Client: The target is an HTH ArsR-type domain-containing protein from Rhizocola hellebori: MAAAKTVQPSADLSEDDAVKLAAVLRALAHPARLQILSLINAAPGAESNVSELRPFFTMSQPALSKHLAVLLDVQIVLCDKRRSWHWYRLNLPVISELVKQLPG

The starting nanobody is: QVQLVESGGGLVQAGGSLRLSCAASGIIFSIVNMGWYRQAPGKERELVAGISRSTSITYYADSVKGRFTISRDNAKNTVYLQMNSLKPEDTAVYYCAAIVLDGDIEMYWGQGTQVTVSS

In silico complex, binder last:
């Protein structure tokens, strides 16, 4: 039914924005990933690396890196390489924009 | 062997525009996030813009929001940075980076392209 696709809430959220919002929400939907975000935010300079994060978790380093990759994929976390280490920090504007788009 | 080749830099007057391109080879382009970084003389390298591999979610530094646009063309293995309303403080070497998210996280860098904005 083609007519069913013409009714959408264009004032609040476009289809493209809904797809992006859903991807960000899926990336946040894991306890370990929420804890990673909290730890990075609390770290000196609001940035951290795998070596600093690992003691807070019982999972393996490959498992932790996989969680970081999920967060990087949607730009919730940003990455830079310094002195042979990958450093991670939060993209707080993405999180703020997410909150604005939720009904409430 | 991963290669990232930047192009499109040069000298431009303030208020002008430039479009940077970064062609990637030796990498599966669909599995990487792409980013543009810049380094001005005497300053640390900073992330200017980023774009996700799968959803085209973007990041922009506050200093360039509304003026710069990152985009990617997966069919051409290329990422672009459209730079409008250029200012002298945008003068820097601009580097393309690829962030591999499959397996261990790895970053690959281009050699950079100079952008000079005259007042």
């Amino acid at each position: 039914m083609a007519a069913a696709k013409t009714v959408q809430p264009s004032a609040d959220l476009s289809e493209d924005d809904a797809v992006k919002l859903a991807a960000v929400l899926r990336a946040l939907a894991h306890p370990a990933r929420l804890q990673i975000l909290s730890l990075i935010n609390a770290a000196p300079g609001a940035e951290s690396n795998v070596s600093e994060l690992r003691p807070f978790f019982t999972m393996s380093q490959p498992a932790l890196s996989k969680h970081l990759a999920v967060l990087l994929d949607v730009q919730i976390v940003l990455c830079d390489k310094r002195r042979s280490w990958h450093w991670y920090r939060l993209n707080l504007p993405v999180i703020s924009e997410l909150v604005k788009q939720l009904p409430g | 062997q991963v290669q990232l080749v930047e192009s499109g830099g040069g000298l431009v007057q303030a208020g002008g525009s430039l479009r940077l391109s970064c062609a990637a080879s030796g990498i599966i382009f669909s599995i990487v996030n792409m980013g543009w970084y810049r380094q001005a003389p005497g300053k640390e390298r900073e992330l200017v813009a980023g774009i996700s591999r799968s959803t085209s979610i973007t990041y922009y530094a506050d200093s360039v929001k509304g003026r710069f646009t990152i985009s990617r063309d997966n069919a051409k293995n290329t990422v672009y940075l459209q730079m409008n309303s250029l200012k002298p403080e945008d003068t820097a070497v601009y580097y393309c980076a690829a962030i591999v998210l499959d397996g261990d996280i790895e970053m690959y860098w281009g050699q950079g392209t100079q952008v000079t904005v005259s007042s």

How does it sit?

Consultant: All structures and binding effects here are computed, with none tested experimentally. Numbering is sequential along each chain. In CDR2, Arg53 forms a salt bridge with target Asp73, Ile57 rests on target Lys20, Val74 and Gln75, and Tyr59 meets target Leu78 and Asn91. In CDR3, Leu101 and Ile105 cover the target helix around Leu72. Met107 and framework residues Tyr37, Arg45 and Leu47 line the target strand from Leu78 to Lys81. Each round is compared with the reference, the best design so far.

Client: Quick check on V32N/N33V/D104P: gain, loss, or wash?

Consultant: A large predicted loss, with no reliable pose. Binder Asn33 hydrogen-bonds to the backbone of target Leu72 in the reference, while the other two positions lack steady contacts. Proline could distort CDR3, but no single swap can be blamed.

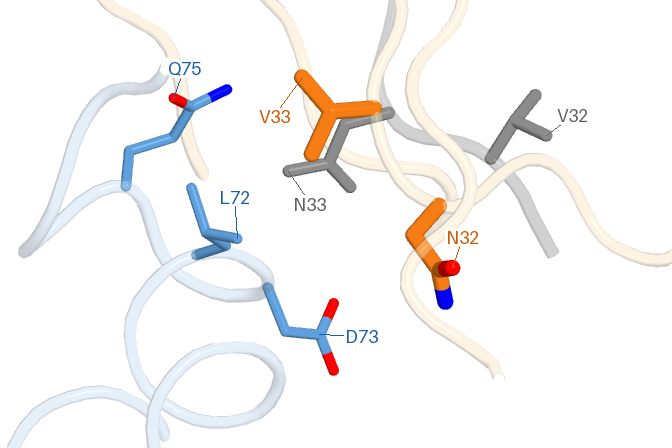
N33V and V32N overlaid on the earlier pose, with old side chains gray, new ones orange, and target Leu72, Asp73 and Gln75 blue. These views use one predicted model apiece and draw its polar contacts as dashes; some don't hold up in repeat predictions, and the text doesn't count them.

Client: Is the binder worse after S56T/I57N/Y59P/I105H?

Consultant: Yes, it is predicted to bind far worse and cannot be placed with confidence. Both isoleucines turn polar and Tyr59 loses its ring, plausibly stripping nonpolar cover from target Leu72, Val74 and Leu78.

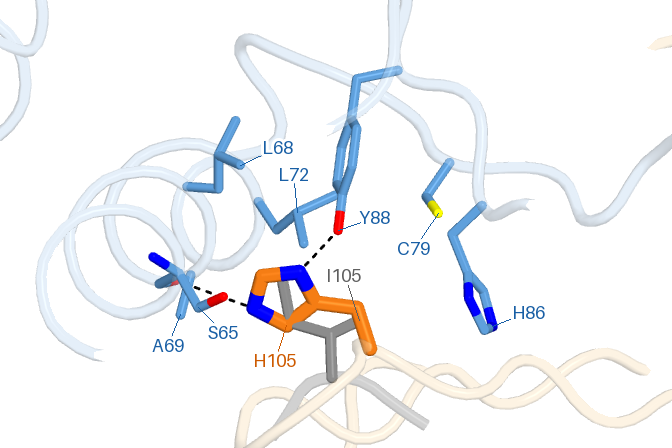
I105H beside target Leu68, Leu72 and Tyr88.

Client: Should I31D/S56L bind worse than the reference?

Consultant: No, it is expected to bind better, and becomes the reference. Binder position 31 has no steady contact either way, and Leu56 only grazes target Lys20, as serine does. Binder Arg45 even loses its salt bridge to target Asp80, so the contacts don't explain the gain.

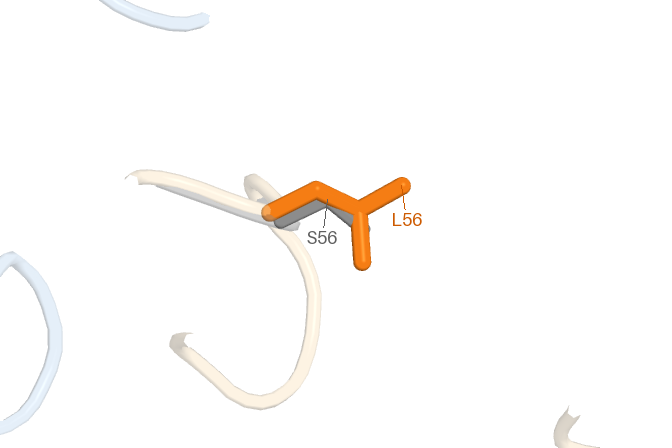
S56L, with no target residue close enough to draw.

Client: What does I28T/N33V/L56G do to binding?

Consultant: It strengthens predicted binding, and all three swaps carry forward. Binder Val33 gives up the hydrogen bond to target Leu72 for light contact, position 28 stays off the interface, and Gly56 still skims target Lys20. Binder Arg45 regains target Asp80 and bonds to the backbone of neighboring Lys81, which may help.

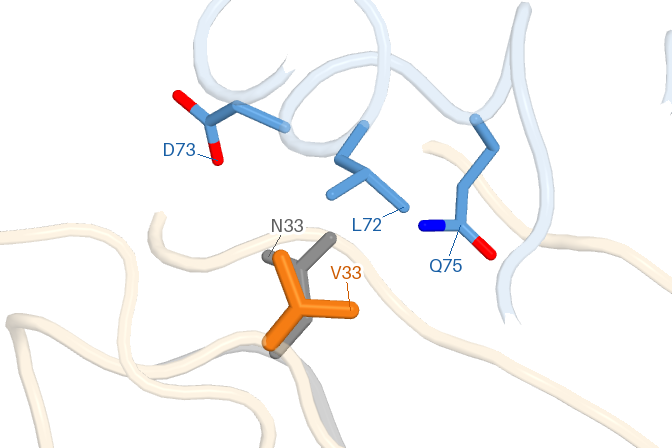
N33V beside target Leu72, Asp73 and Gln75.

Client: In the model, does D31G/V33T/T55G tighten or loosen the complex?

Consultant: It loosens the modelled complex greatly. Binder Thr33 keeps valine's light contacts, while Gly55 loses a faint touch on target Lys20 and Ala23. Framework Tyr37 and Arg45 lose hydrogen bonds to the target strand. The added glycines may make the loops too flexible in this combination.

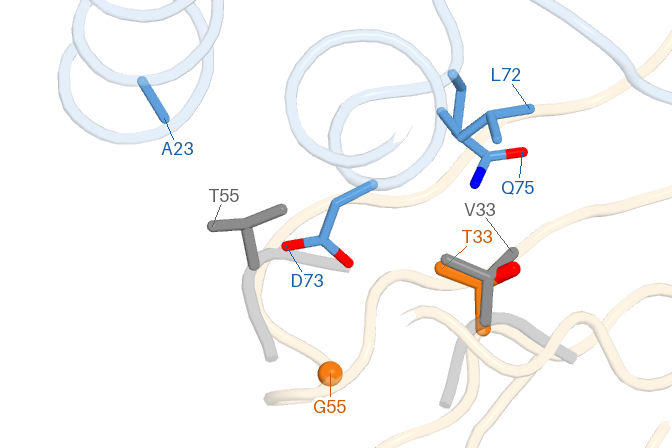
V33T and T55G with target Ala23, Leu72, Asp73 and Gln75.

Client: What happens to affinity with G50D/R53G/G56L/D104E?

Consultant: Predicted affinity falls. Binder Gly53 loses arginine's salt bridge and backbone hydrogen bond to target Asp73, and the other swapped residues make only glancing contacts. A new bond from binder Ser52 to that aspartate's backbone apparently cannot compensate.

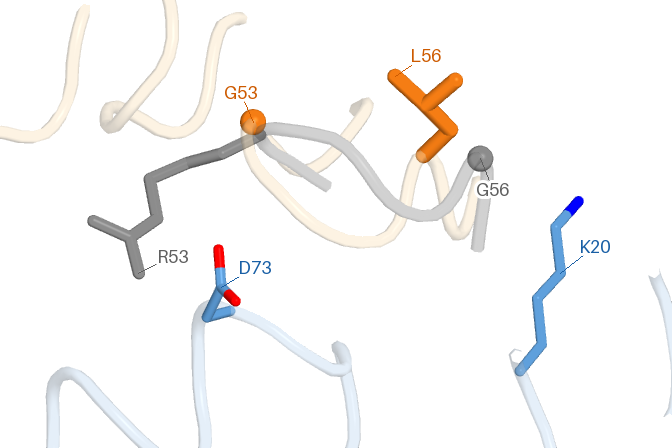
R53G and G56L with target Lys20 and Asp73.

Client: Gain, loss, or wash for I57D/E106T?

Consultant: A large loss in the prediction, without a dependable pose. Binder Glu106 only brushes target His86 in the reference, so the likelier cause is putting a charge where Ile57 lies against target Val74. Burying a carboxylate is costly.

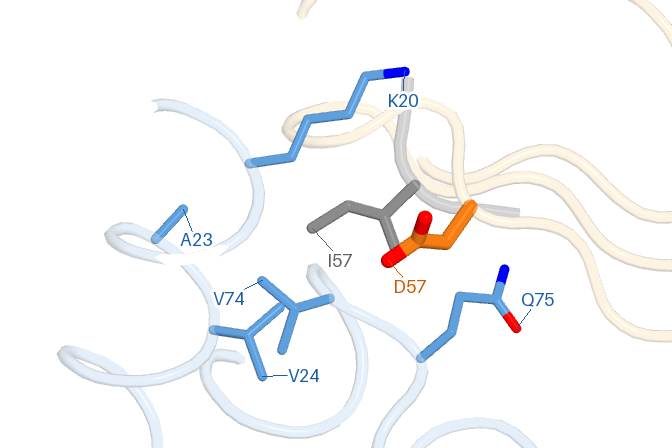
I57D beside target Lys20, Val74 and Gln75.

Client: Is the binder worse after V32N/G56L/V100D?

Consultant: No, computed binding is about the same, so the reference stays. Binder Leu56 settles against target Val19 and Lys20, while positions 32 and 100 have no steady contact. Framework Tyr37 and Arg45 lose their polar links to the target strand, perhaps cancelling the added packing.

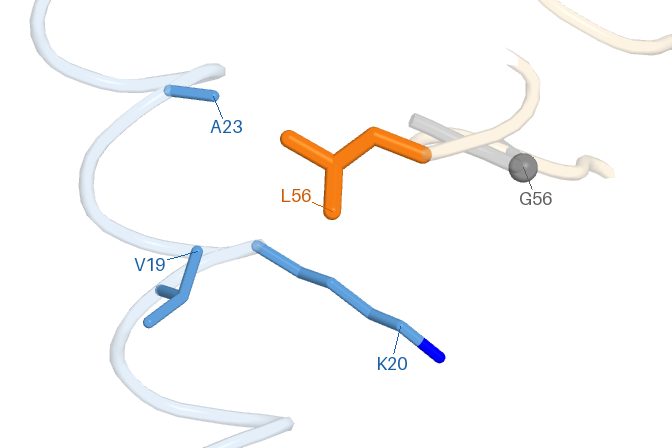
G56L beside target Val19, Lys20 and Ala23.

Client: Should we expect S52Y/T55S/I105V to bind worse than the reference?

Consultant: Yes, far worse by prediction, and no convincing pose emerges. Valine has less reach than binder Ile105 toward target Leu68, Leu72 and Tyr88. Tyrosine may also crowd the spot where the binder's small Ser52 approaches target Asp73.

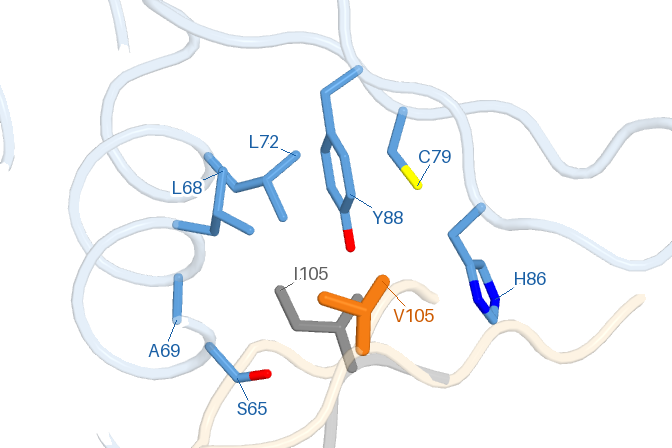
I105V overlaid on the earlier pose, near target Leu68, Leu72 and Tyr88.

Client: What does G50D/R53V/I57T/I105T do to binding?

Consultant: It sharply weakens predicted binding and leaves the placement uncertain. Target Asp73 loses its arginine partner, and both isoleucines become smaller, more polar threonines, probably undermining CDR2 and CDR3 together.

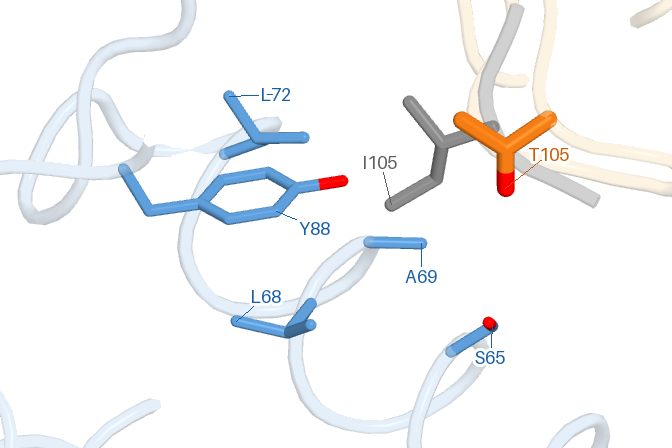
I105T overlaid on the earlier pose, near target Leu68, Ala69 and Leu72.

Client: Does G50K/I51D/R53V/I105V tighten or loosen the complex?

Consultant: The modelled complex loosens greatly, with no trustworthy pose. Again the charge facing target Asp73 goes and the side chain over target Leu72 shrinks. Binder positions 50 and 51 scarcely reach target Gln75 beforehand, so charges there might instead disturb the nanobody's fold.

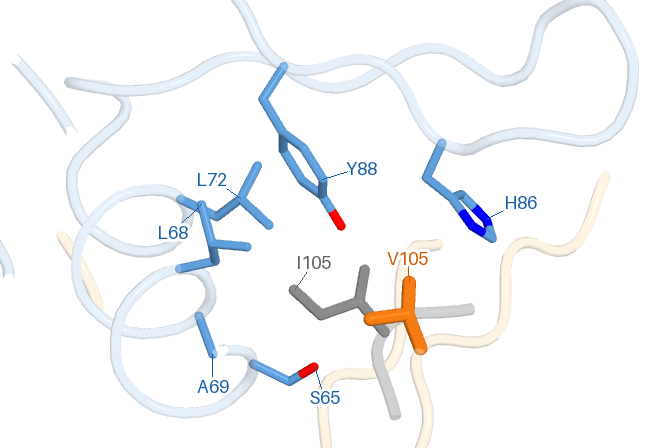
I105V overlaid on the earlier pose, near target Leu72, His86 and Tyr88.

Client: What happens to affinity with R53I/I57F?

Consultant: Predicted affinity falls steeply. Binder Ile53 loses all of arginine's hold on target Asp73. Binder Phe57 keeps target Lys20 and Val74 and trades Gln75 for Ala23 and Val24. Binder Ser52 and Ser54 now hydrogen-bond to the aspartate, but neutral hydroxyls may be poor substitutes for a charge pair.

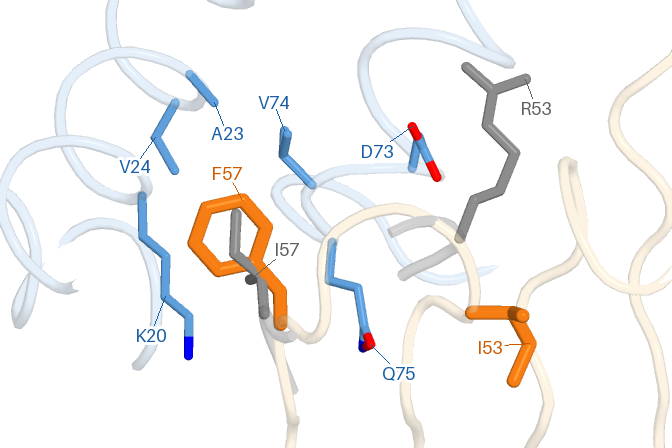
I57F and R53I with target Lys20, Val24, Asp73 and Val74.

Client: Quick check on V33I/S52D/L101I: gain, loss, or wash?

Consultant: A large computed loss, with the pose unresolved. Binder Asp52 could repel target Asp73, which serine just brushes. Isoleucine branches nearer the backbone than binder Leu101 and may fit less well against target Ala69 and Leu72.

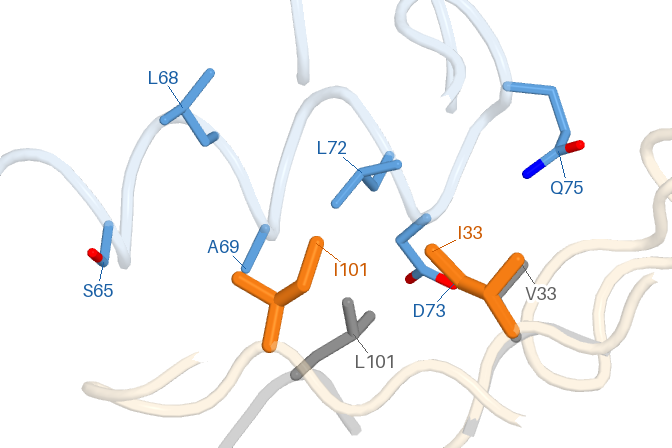
L101I and V33I overlaid on the earlier pose, near target Ala69, Leu72 and Asp73.

Client: Is the binder worse after I51S/R53K/I105D?

Consultant: Yes, much worse in the model. Binder Lys53 touches target Asp73 but lacks arginine's salt bridge. Binder Asp105 leaves target Leu68, Ala69 and Leu72 to hydrogen-bond with His86 and Tyr88, while framework Arg45 loses its links to the strand. The new polar bonds seem not to repay those losses.

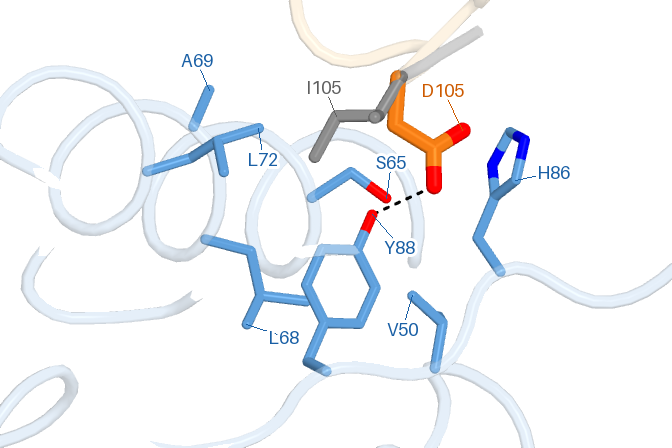
I105D with target Leu68, Leu72, His86 and Tyr88.

Client: Should I57G/T58I/Y59F/I99V bind worse than the reference?

Consultant: Yes, it is expected to be far worse, and has no credible pose. Glycine removes the side chain lying on target Lys20 and Val74, and phenylalanine lacks the hydroxyl that presumably links binder Tyr59 to target Arg89. The other two positions start with only marginal contacts.

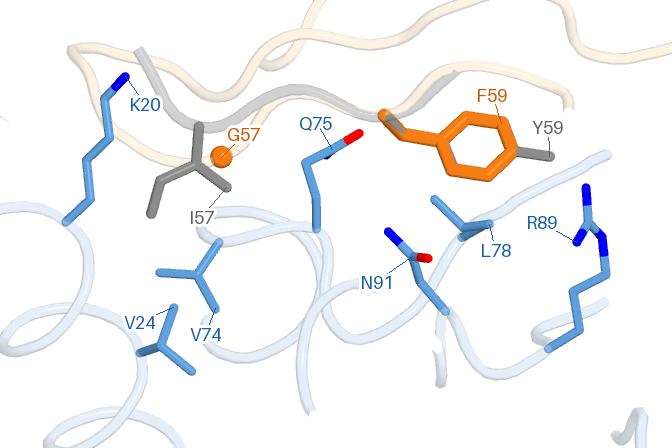
Y59F and I57G overlaid on the earlier pose, near target Lys20, Val74, Leu78 and Arg89.

Client: What does T55G/G56L/V100D/D102G do to binding?

Consultant: It strengthens predicted binding, giving a new reference. Binder Leu56 lies against target Val19 and Lys20, while the other swapped residues have no steady contact. Binder Val33 and Ser52 close onto target Asp73, and binder Ile51 gains a backbone hydrogen bond to target Gln75, though Tyr37 and Arg45 in the framework lose their strand links. G56L/V100D is a wash alongside V32N, so the benefit seems to depend on the surrounding loop residues.

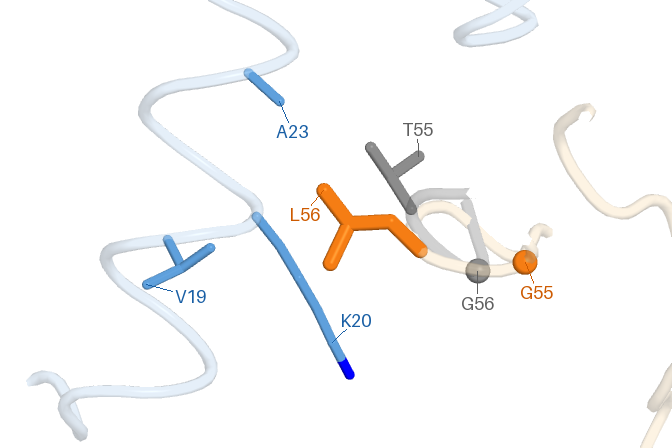
G56L and T55G beside target Val19, Lys20 and Ala23.

Client: Does V33H/G50Y/I105V tighten or loosen the complex?

Consultant: It loosens the modelled complex drastically, leaving no clear pose. Rings at binder positions 33 and 50 may crowd target Gln75, while valine shortens the side chain resting on target Leu68 and Leu72.

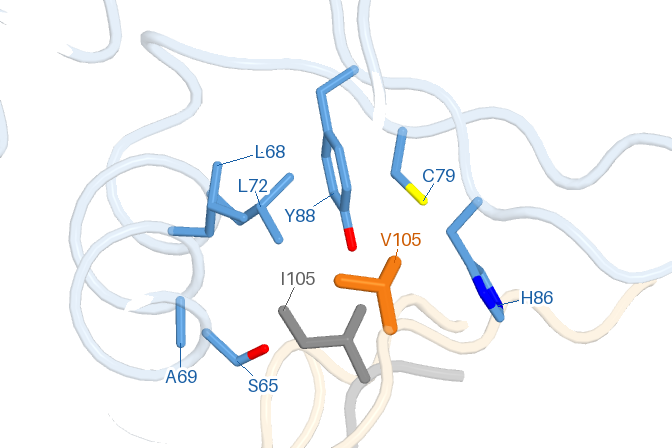
I105V overlaid on the earlier pose, near target Ser65, Leu68 and Leu72.

Client: What happens to affinity with S52Y/I99H/L101H?

Consultant: Predicted affinity drops sharply, and the binder has no reliable placement. Polar histidines replace binder Ile99 and Leu101, probably a poor match for target Leu72. Tyrosine may not fit where binder Ser52 sits against target Asp73.

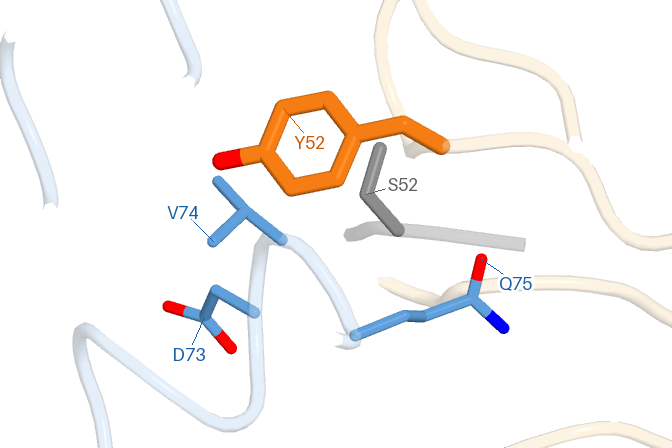
S52Y beside target Asp73, Val74 and Gln75.

Client: Which design comes out best?

Consultant: The one carrying I28T/I31D/N33V/T55G/S56L/V100D/D102G relative to the start. It has a confidently modelled interface and is predicted to bind far better than the starting design: QVQLVESGGGLVQAGGSLRLSCAASGITFSDVVMGWYRQAPGKERELVAGISRSGLITYYADSVKGRFTISRDNAKNTVYLQMNSLKPEDTAVYYCAAIDLGGDIEMYWGQGTQVTVSS

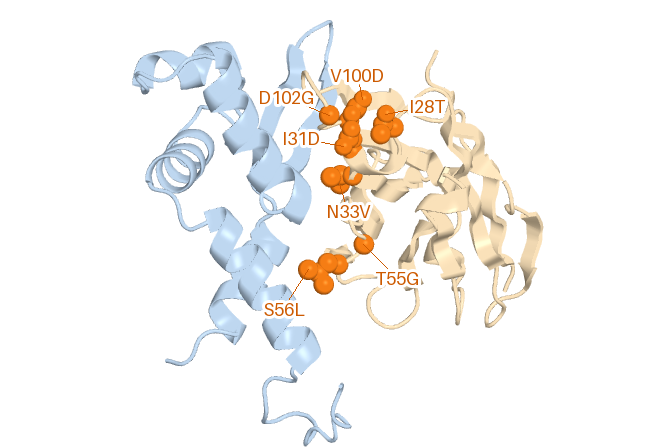
The final complex, with the target pale blue, the binder pale orange and side chains that differ from the start as orange spheres.

Client: What does this target want from a binder?

Consultant: The predictions favor a charge pair flanked by nonpolar packing. Binder Arg53 pairs with target Asp73. On one side, the binder's aliphatic Ile99, Leu101 and Ile105 cover the helix around target Leu72. On the other, binder Ile57 fits target Lys20, Val24 and Val74, and a leucine at 56 can extend that patch to target Val19. At the edges, binder Tyr59 meets target Asn91 and Val94, binder Leu47 and Met107 line the strand, and binder Glu106 pairs with target Lys81.

The swaps come in groups, so individual preferences are inferences. Still, the predictions argue against replacing binder Arg53, Ile57, Leu101 or Ile105, even with similar residues, and against bulk or charge at positions 50 and 52. They favor keeping that core and varying the loop residues around it.